A glutamate in the middle of a strongly acidic loop marks this site on the target, a metal-binding protein from Halobacteriales, and a helix bearing several arginines lies beside it. The binder is a nanobody, numbered sequentially along its chain. All structures and binding effects described here come from prediction, and none from a laboratory test.

Target: MRKQELLHVHGLLAQVRRFCGERLDEEIDAPGYEKLQLRPNAIHVSKQRHEAAVFALASALSGSGEEPSSSGSTETTGEIRAD

Starting binder: EVQLVESGGGLVQAGGSLRLSCAASGFTVSDERMYWYRQAPGKEREWVAAIKRRGKTLYADSVKGRFTISRDNSKNTVYLQMNSLKPEDTAVYYCNVGLYDDYIYRNSYWGQGTQVTVSS

Backbone model:
């Protein structure tokens, strides 16, 4: 798969996760994805990192329905505190 | 600016009750899933309760039947009513929300925490 196509797949899966969470009031826990701290628009990041993100999102979406302790990426809170 | 501010913690005797508050700003609490977590000294942070966008509530087994999560949308505030408190409920209690940014990335926001101490 070309990197450009992989970036589109990453963005689509992230949007599907958001849509399902918001529309269905059902949180889709994706701790493996959140640990990567990789935004779909990070075009400078390697193809392999985006591929890992795609697999993590796909895995989380196929296993949805769990009510996890996770409320989002805890690694992101560290960046916010650094402000 | 997203901000969560917890209050209502304190020292209470076993069997007592406390109500925690989480005043939110920068978003509307009824539009989001809101969470309470707690962290005892030397332990990992653990999930306690959640309230979904449509009002359904969820609880960890250790607090079910004793704790009640609720919200007041007019005050943009989430509550945790804690009854029948036990010494093992001693922890710093945190309010939490995940919000999507413009890049479809979910950011996690935490309050400063409020200390709850239950003496025997």
């Amino acid at each position: 798969m070309r990197k450009q196509e992989l970036l589109h797949v990453h963005g689509l899966l992230a949007q599907v996760r958001r849509f399902c969470g918001e529309r269905l009031d059902e949180e889709i826990d994706a701790p493996g994805y959140e640990k990567l701290q990789l935004r779909p628009n990070a075009i400078h990041v390697s193809k392999q990192r985006h591929e890992a993100a795609v697999f993590a999102l796909a895995s989380a979406l196929s296993g949805s329905g769990e009510e996890p302790s996770s409320s989002g990426s805890t690694e992101t809170t560290g960046e916010i505190r650094a402000d | 600016e997203v901000q969560l501010v917890e209050s209502g913690g304190g020292l209470v005797q076993a069997g007592g009750s406390l109500r925690l508050s989480c005043a939110a700003s920068g978003f509307t609490v009824s539009d989001e899933r809101m969470y309470w977590y707690r962290q005892a000294p030397g332990k990992e942070r653990e999930w306690v309760a959640a309230i979904k966008r449509r009002g359904k509530t969820l609880y960890a087994d250790s607090v079910k039947g004793r704790f009640t999560i609720s919200r007041d949308n007019s005050k943009n505030t989430v509550y945790l009513q804690m009854n029948s408190l036990k010494p093992e409920d001693t922890a710093v209690y945190y309010c939490n929300v995940g919000l999507y940014d413009d890049y479809i990335y979910r950011n996690s926001y935490w309050g400063q925490g409020t200390q709850v101490t239950v003496s025997s």

Each mutant is built on and compared with the reference, the best design so far. Replaced residues always belong to the binder.

The first mutant combines Arg53 to Trp, Arg54 to Lys, Tyr100 to Leu and Tyr109 to His. Both CDR2 arginines form salt bridges with target Asp25, Tyr100 rests against target Arg18, and Tyr109 has no steady partner. This binder is predicted to underperform the reference. It finds no reliable pose; weaker pairing with the acidic loop may contribute.

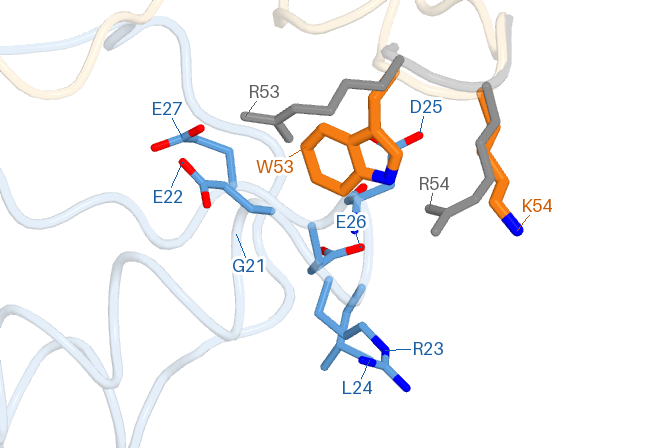
Arg53 to Trp and Arg54 to Lys, laid onto the earlier pose near target Glu22 and Asp25, with old side chains gray, new ones orange and target residues blue. The close-ups each come from a single predicted structure, whose polar contacts are dashed; the description keeps to bonds found in a majority of the models.

Next come Tyr35 to Arg, Ile104 to Gly, Tyr105 to Trp and Ser108 to Ile. Tyr35 in CDR1 grazes target Glu27. In CDR3, Ile104 lies against target Ala14, Gln15 and Arg18, Tyr105 covers target Gln37 to Arg39, and Ser108 makes only glancing contact. The set is predicted to enhance affinity greatly and becomes the reference. Arg35 pairs with target Glu27, and the larger Trp105 also reaches target Tyr33 and Pro40. The backbones of binder Asp101 and Asp102 gain hydrogen bonds to target Arg18 and Gln15, perhaps because glycine lets CDR3 settle against the helix.

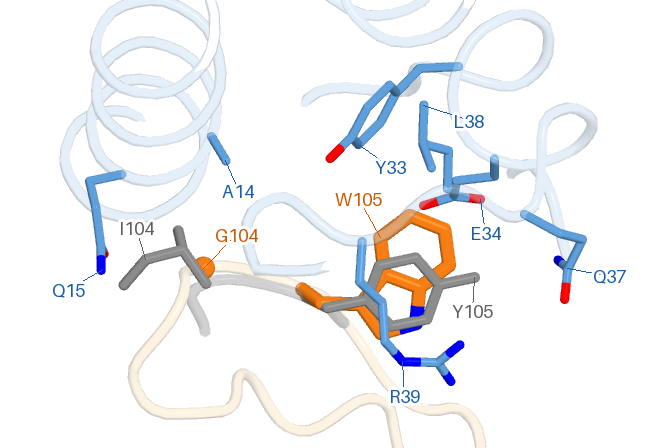
Tyr105 to Trp and Ile104 to Gly, with the old binder laid onto the new pose near target Ala14, Gln15, Tyr33 and Arg39.

Glu32 to His in CDR1 and Lys56 to Ser in CDR2 replace residues with no steady target contact. The pair probably tightens binding, according to the prediction, and is carried forward. The new side chains have no steady partners either, so direct contacts do not explain the gain. In the shifted pose, binder Arg35 trades target Glu27 for Asp29, and binder Tyr100 gains target Arg17.

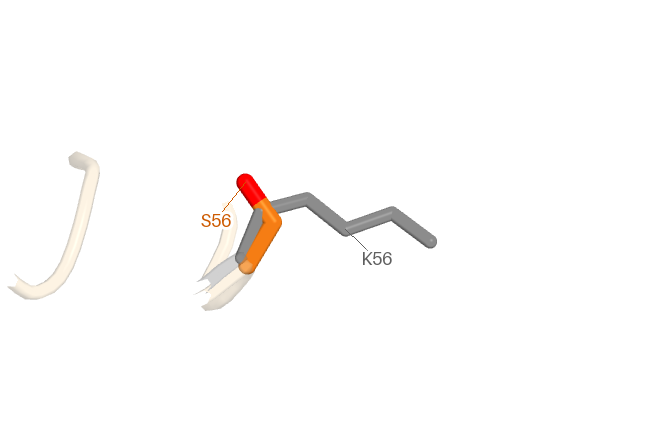
Lys56 to Ser, with the old binder laid onto the new pose and no target residue close enough to draw.

The next mutant carries Arg35 to Tyr, Gly104 to Asn, Trp105 to Tyr and Ile108 to Ser. Arg35 pairs with target Asp29, Gly104 skims the helix, Trp105 spans target Tyr33 to Pro40, and Ile108 has no steady partner. The computed effect on binding is about neutral, and the reference stays. The salt bridge goes, but Asn104 hydrogen-bonds to target Arg18. Since three positions revert to their starting residues without net cost, removing Ile104 may account for much of the earlier gain.

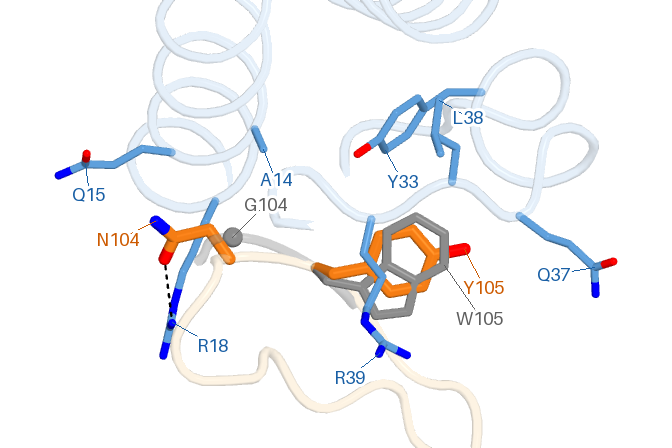
Trp105 to Tyr and Gly104 to Asn near target Gln15, Arg18, Tyr33 and Arg39.

Arg35 to Lys, Tyr100 to Phe, Asp101 to Asn and Arg106 to Ser are tried together. Arg35 pairs with target Asp29, and the Asp101 backbone bonds to target Arg18. Tyr100 contacts target Arg17, Arg18 and Glu22 and hydrogen-bonds to Glu27, while Arg106 forms salt bridges with target Glu27, Asp29 and Glu34. With these in place, the binder is predicted to fall far below the reference. No dependable pose emerges, plausibly because the tyrosine hydroxyl and the arginine charge both leave Glu27.

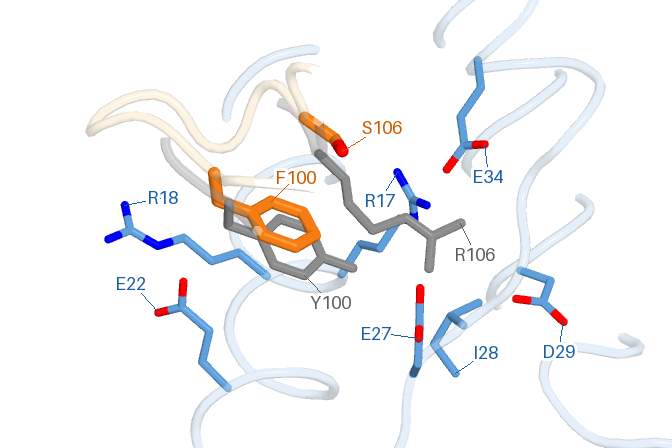
Tyr100 to Phe and Arg106 to Ser near target Arg17, Glu27, Asp29 and Glu34.

Arg53 to Lys accompanies Tyr100 to Met. Arg53 hydrogen-bonds to target Glu22 and Asp25, and Tyr100 spans the helix and acidic loop. The binder bearing both is expected to underperform the reference badly. Lys53 keeps only the bond to the Glu22 backbone, and Met100 touches only target Arg18. A flexible chain without a hydroxyl seems a poor substitute for the ring, though the two effects cannot be separated.

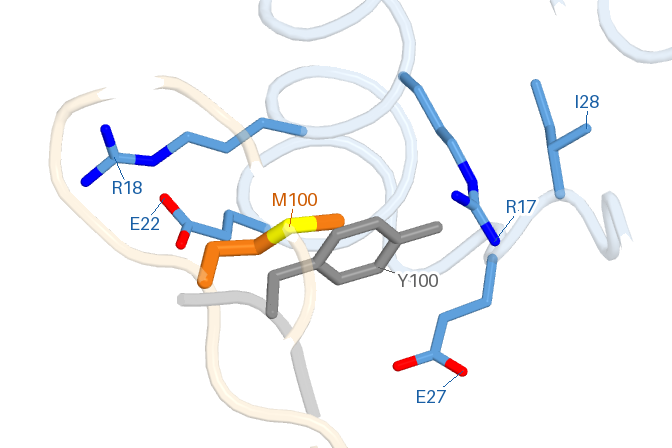
Tyr100 to Met near target Arg17, Arg18, Glu22 and Glu27.

Gly104 to Ile and Ile108 to Tyr enlarge two CDR3 residues, the first skimming target Ala14, Gln15 and Arg18, the second without a steady partner. They are predicted to reduce affinity sharply. The pose becomes uncertain. Branched isoleucine may crowd the helix where asparagine fits, although Tyr108 could share the blame.

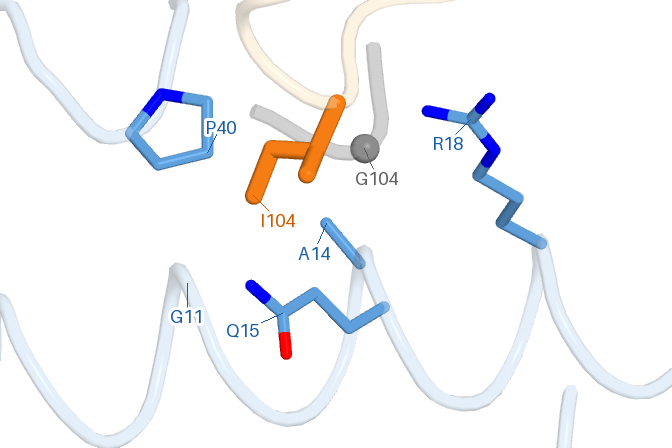
Gly104 to Ile near target Ala14, Gln15 and Arg18.

Arg53 to Val is paired with Asp102 to Ala. Arg53 bonds to the backbone of target Glu22, and the backbones of the two residues bond to target Asp25 and Gln15, respectively. The model suggests that binding probably stays about as tight, so the reference is kept. The bonds to Asp25 and Gln15 survive, and Val53 leans on Asp25. Bonds made by the main chain apparently need neither original side chain.

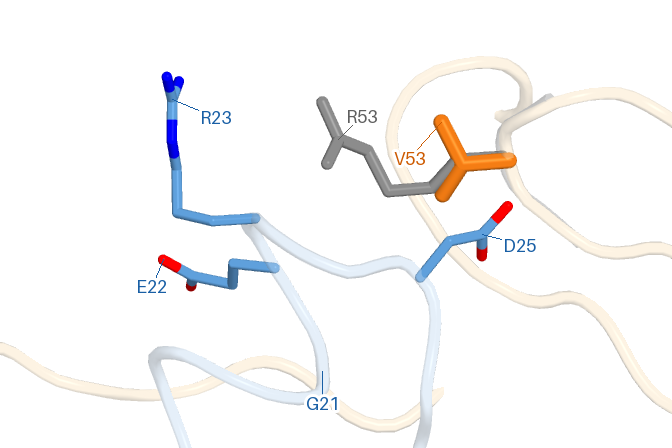
Arg53 to Val near target Glu22 and Asp25.

Asp102 to Ser comes with Arg106 to Asp. Asp102 holds target Gln15 through its backbone, and Arg106 engages three target carboxylates. The predicted effect is a large reduction in binding. No convincing pose remains, most likely because Asp106 brings negative charge to target Glu27, Asp29 and Glu34.

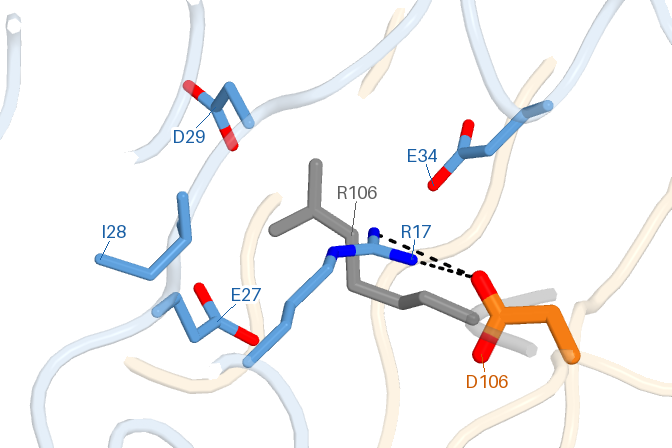
Arg106 to Asp near target Glu27, Asp29 and Glu34.

Arg33 to Val and Arg35 to Tyr both alter CDR1. Arg33 bonds to the backbone of target Asp25 and lies against Glu27, while Arg35 pairs with target Asp29. With both in place, the binder roughly matches the reference in predicted binding and is not carried forward. The new residues only brush the acidic loop, suggesting that it does not need every nearby arginine.

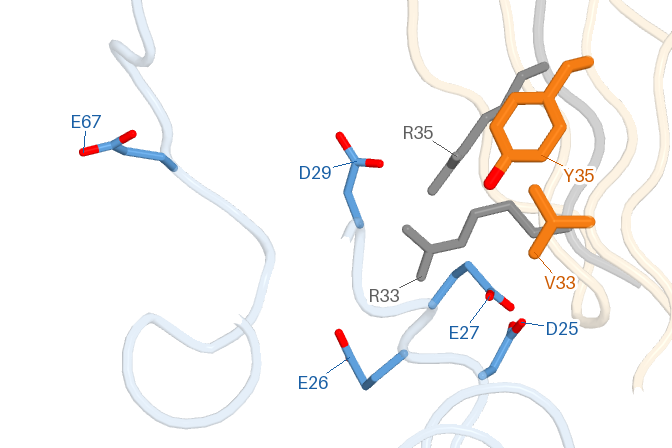
Arg33 to Val and Arg35 to Tyr near target Asp25, Glu27 and Asp29.

Arg106 to Tyr is tried alone, at the residue that bridges target Glu27, Asp29 and Glu34 despite the like charge of nearby Arg17. The resulting binder is predicted to underperform the reference by a wide margin. Tyr106 contacts target Arg17 and hydrogen-bonds to Glu27, but the three salt bridges vanish, as does that of binder Arg35. A neutral hydrogen bond seems unable to replace the charge.

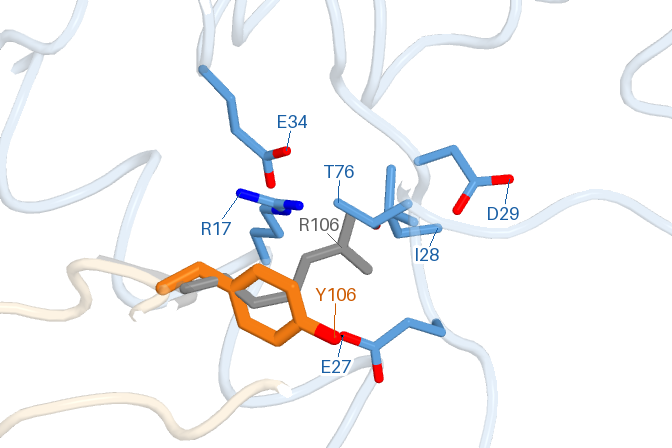
Arg106 to Tyr near target Arg17, Glu27, Asp29 and Glu34.

Arg33 to Ala shortens the side chain that touches target Asp25 and Glu27. It is predicted to enhance affinity, and this mutant becomes the reference. Ala33 has no steady contact, but the pose shifts: binder Arg35 reaches target Pro68, and framework Trp47 meets target Ser70, adding a bond between backbones. The short side chain may permit this rearrangement, which valine alongside Tyr35 did not produce.

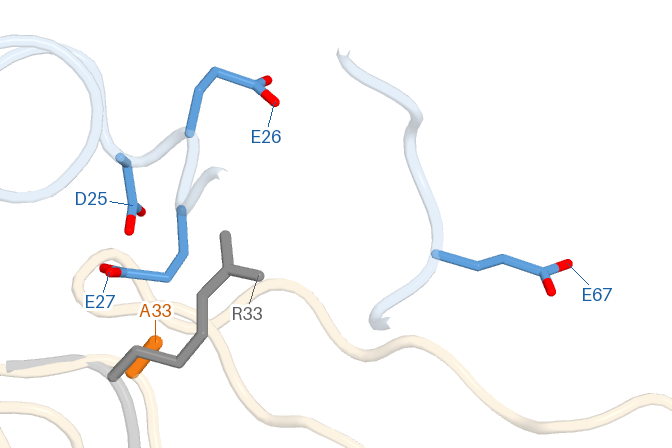
Arg33 to Ala near target Asp25, Glu27 and Glu67.

Tyr100 to Asn replaces the ring that contacts target Arg17, Arg18, Glu22 and Glu27. By prediction, it probably leaves binding far weaker. The model cannot place the binder with confidence. Asparagine can form hydrogen bonds but is presumably too short to span the helix and loop.

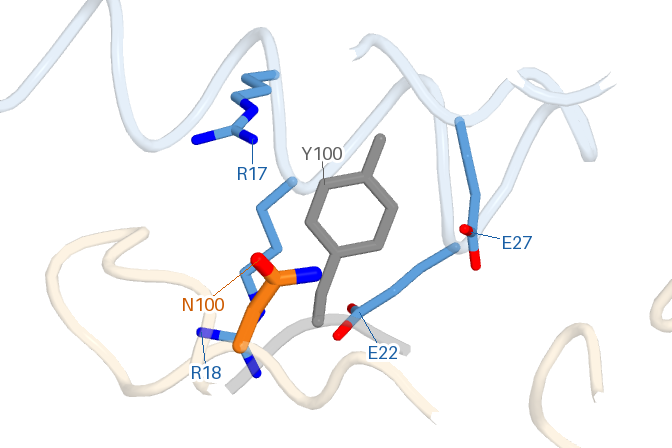
Tyr100 to Asn near target Arg17, Arg18, Glu22 and Glu27.

Another mutant combines Tyr59 to Phe, Arg106 to Met, Asn107 to Ser and Ile108 to Leu. Tyr59 in CDR2 grazes target Glu67, Arg106 holds its three salt bridges, Asn107 bonds to target Arg39, and Ile108 brushes target Thr77 and Gly78. The computed effect on binding is a steep reduction. Met106 makes only faint contact, and the other three have no steady partners. Lost charge at position 106 is again the likeliest cause.

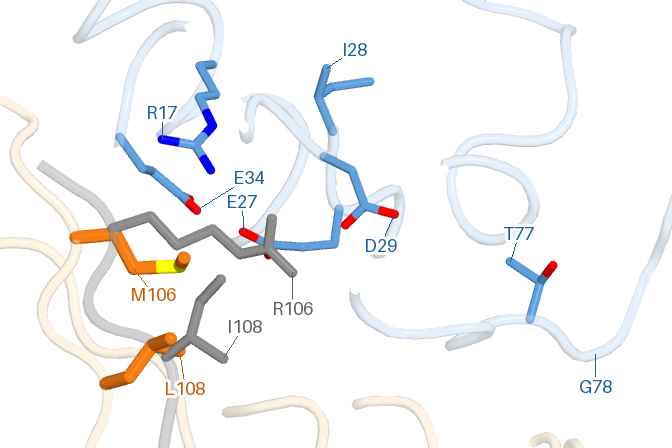
Arg106 to Met and Ile108 to Leu near target Glu27, Asp29, Glu34 and Thr77.

Asp102 to Thr changes a residue whose backbone bonds to target Gln15. With it in place, the binder is predicted to trail the reference by far. The bond persists, yet the pose shifts and binder Arg35 and Trp47 lose target Pro68. Local contacts do not explain this; since alanine was tolerated in an earlier pair, threonine's branching may disturb the loop.

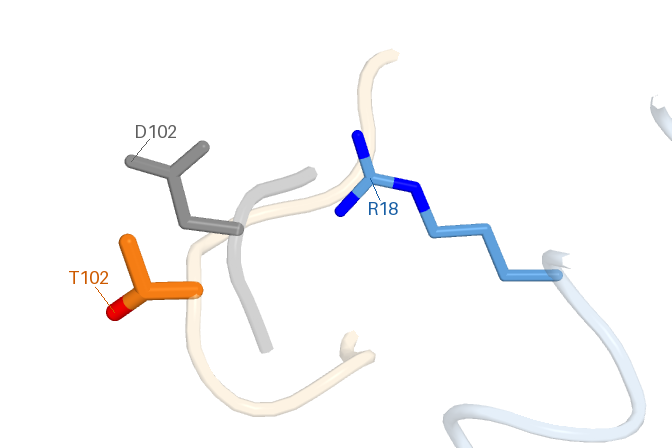
Asp102 to Thr near target Arg18.

Lys52 to Pro, Tyr100 to Arg, Trp105 to Phe and Tyr109 to His arrive together. Lys52 in CDR2 pairs with target Glu26, Tyr100 spans helix and loop, Trp105 covers target Tyr33 and Gln37 to Pro40, and Tyr109 touches target Gly78. This binder is expected to underperform the reference severely. It has no trustworthy pose. Proline removes a salt bridge and Arg100 may repel the helix arginines, but neither effect is isolated.

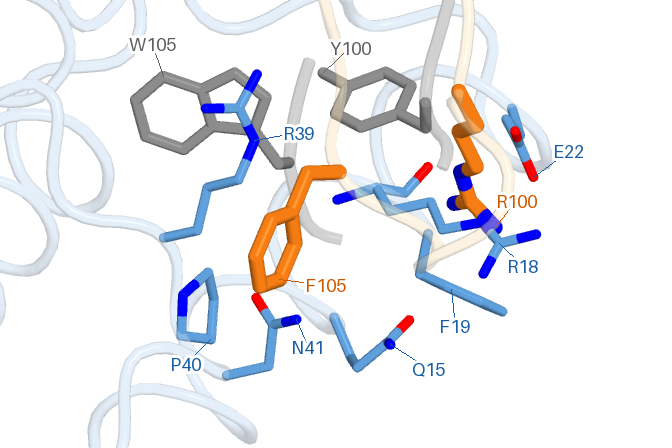
Trp105 to Phe and Tyr100 to Arg, laid onto the earlier pose near target Arg18, Glu22, Arg39 and Pro40.

The best design overall is the Arg33 to Ala mutant, which also carries His32, Arg35, Ser56, Gly104, Trp105 and Ile108. It has a confidently modelled interface and is predicted to bind far better than the starting binder.

Final binder: EVQLVESGGGLVQAGGSLRLSCAASGFTVSDHAMRWYRQAPGKEREWVAAIKRRGSTLYADSVKGRFTISRDNSKNTVYLQMNSLKPEDTAVYYCNVGLYDDYGWRNIYWGQGTQVTVSS

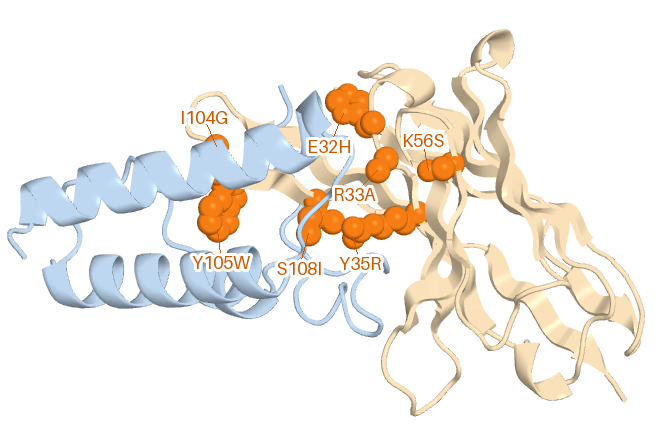
The whole final complex, with the target pale blue, the binder pale orange and side chains that differ from the start as orange spheres.

The predictions favor a binder built around two CDR3 residues: Arg106, whose charge meets target Glu27, Asp29 and Glu34, and Tyr100, which links the target's helix to Glu27. Every mutant that replaces either fares worse. They also favor glycine or asparagine at binder position 104 beside the helix, and tryptophan or tyrosine at 105 over target Tyr33 and Leu38 to Pro40. Binder Lys52 and Arg54 hold the acidic loop, though neither is tested alone, while Arg35 and Arg53 appear replaceable and alanine is preferred to arginine at 33. The choices to avoid are a neutral or acidic residue at 106, loss of the tyrosine at 100, threonine at 102 and, less certainly, isoleucine at 104.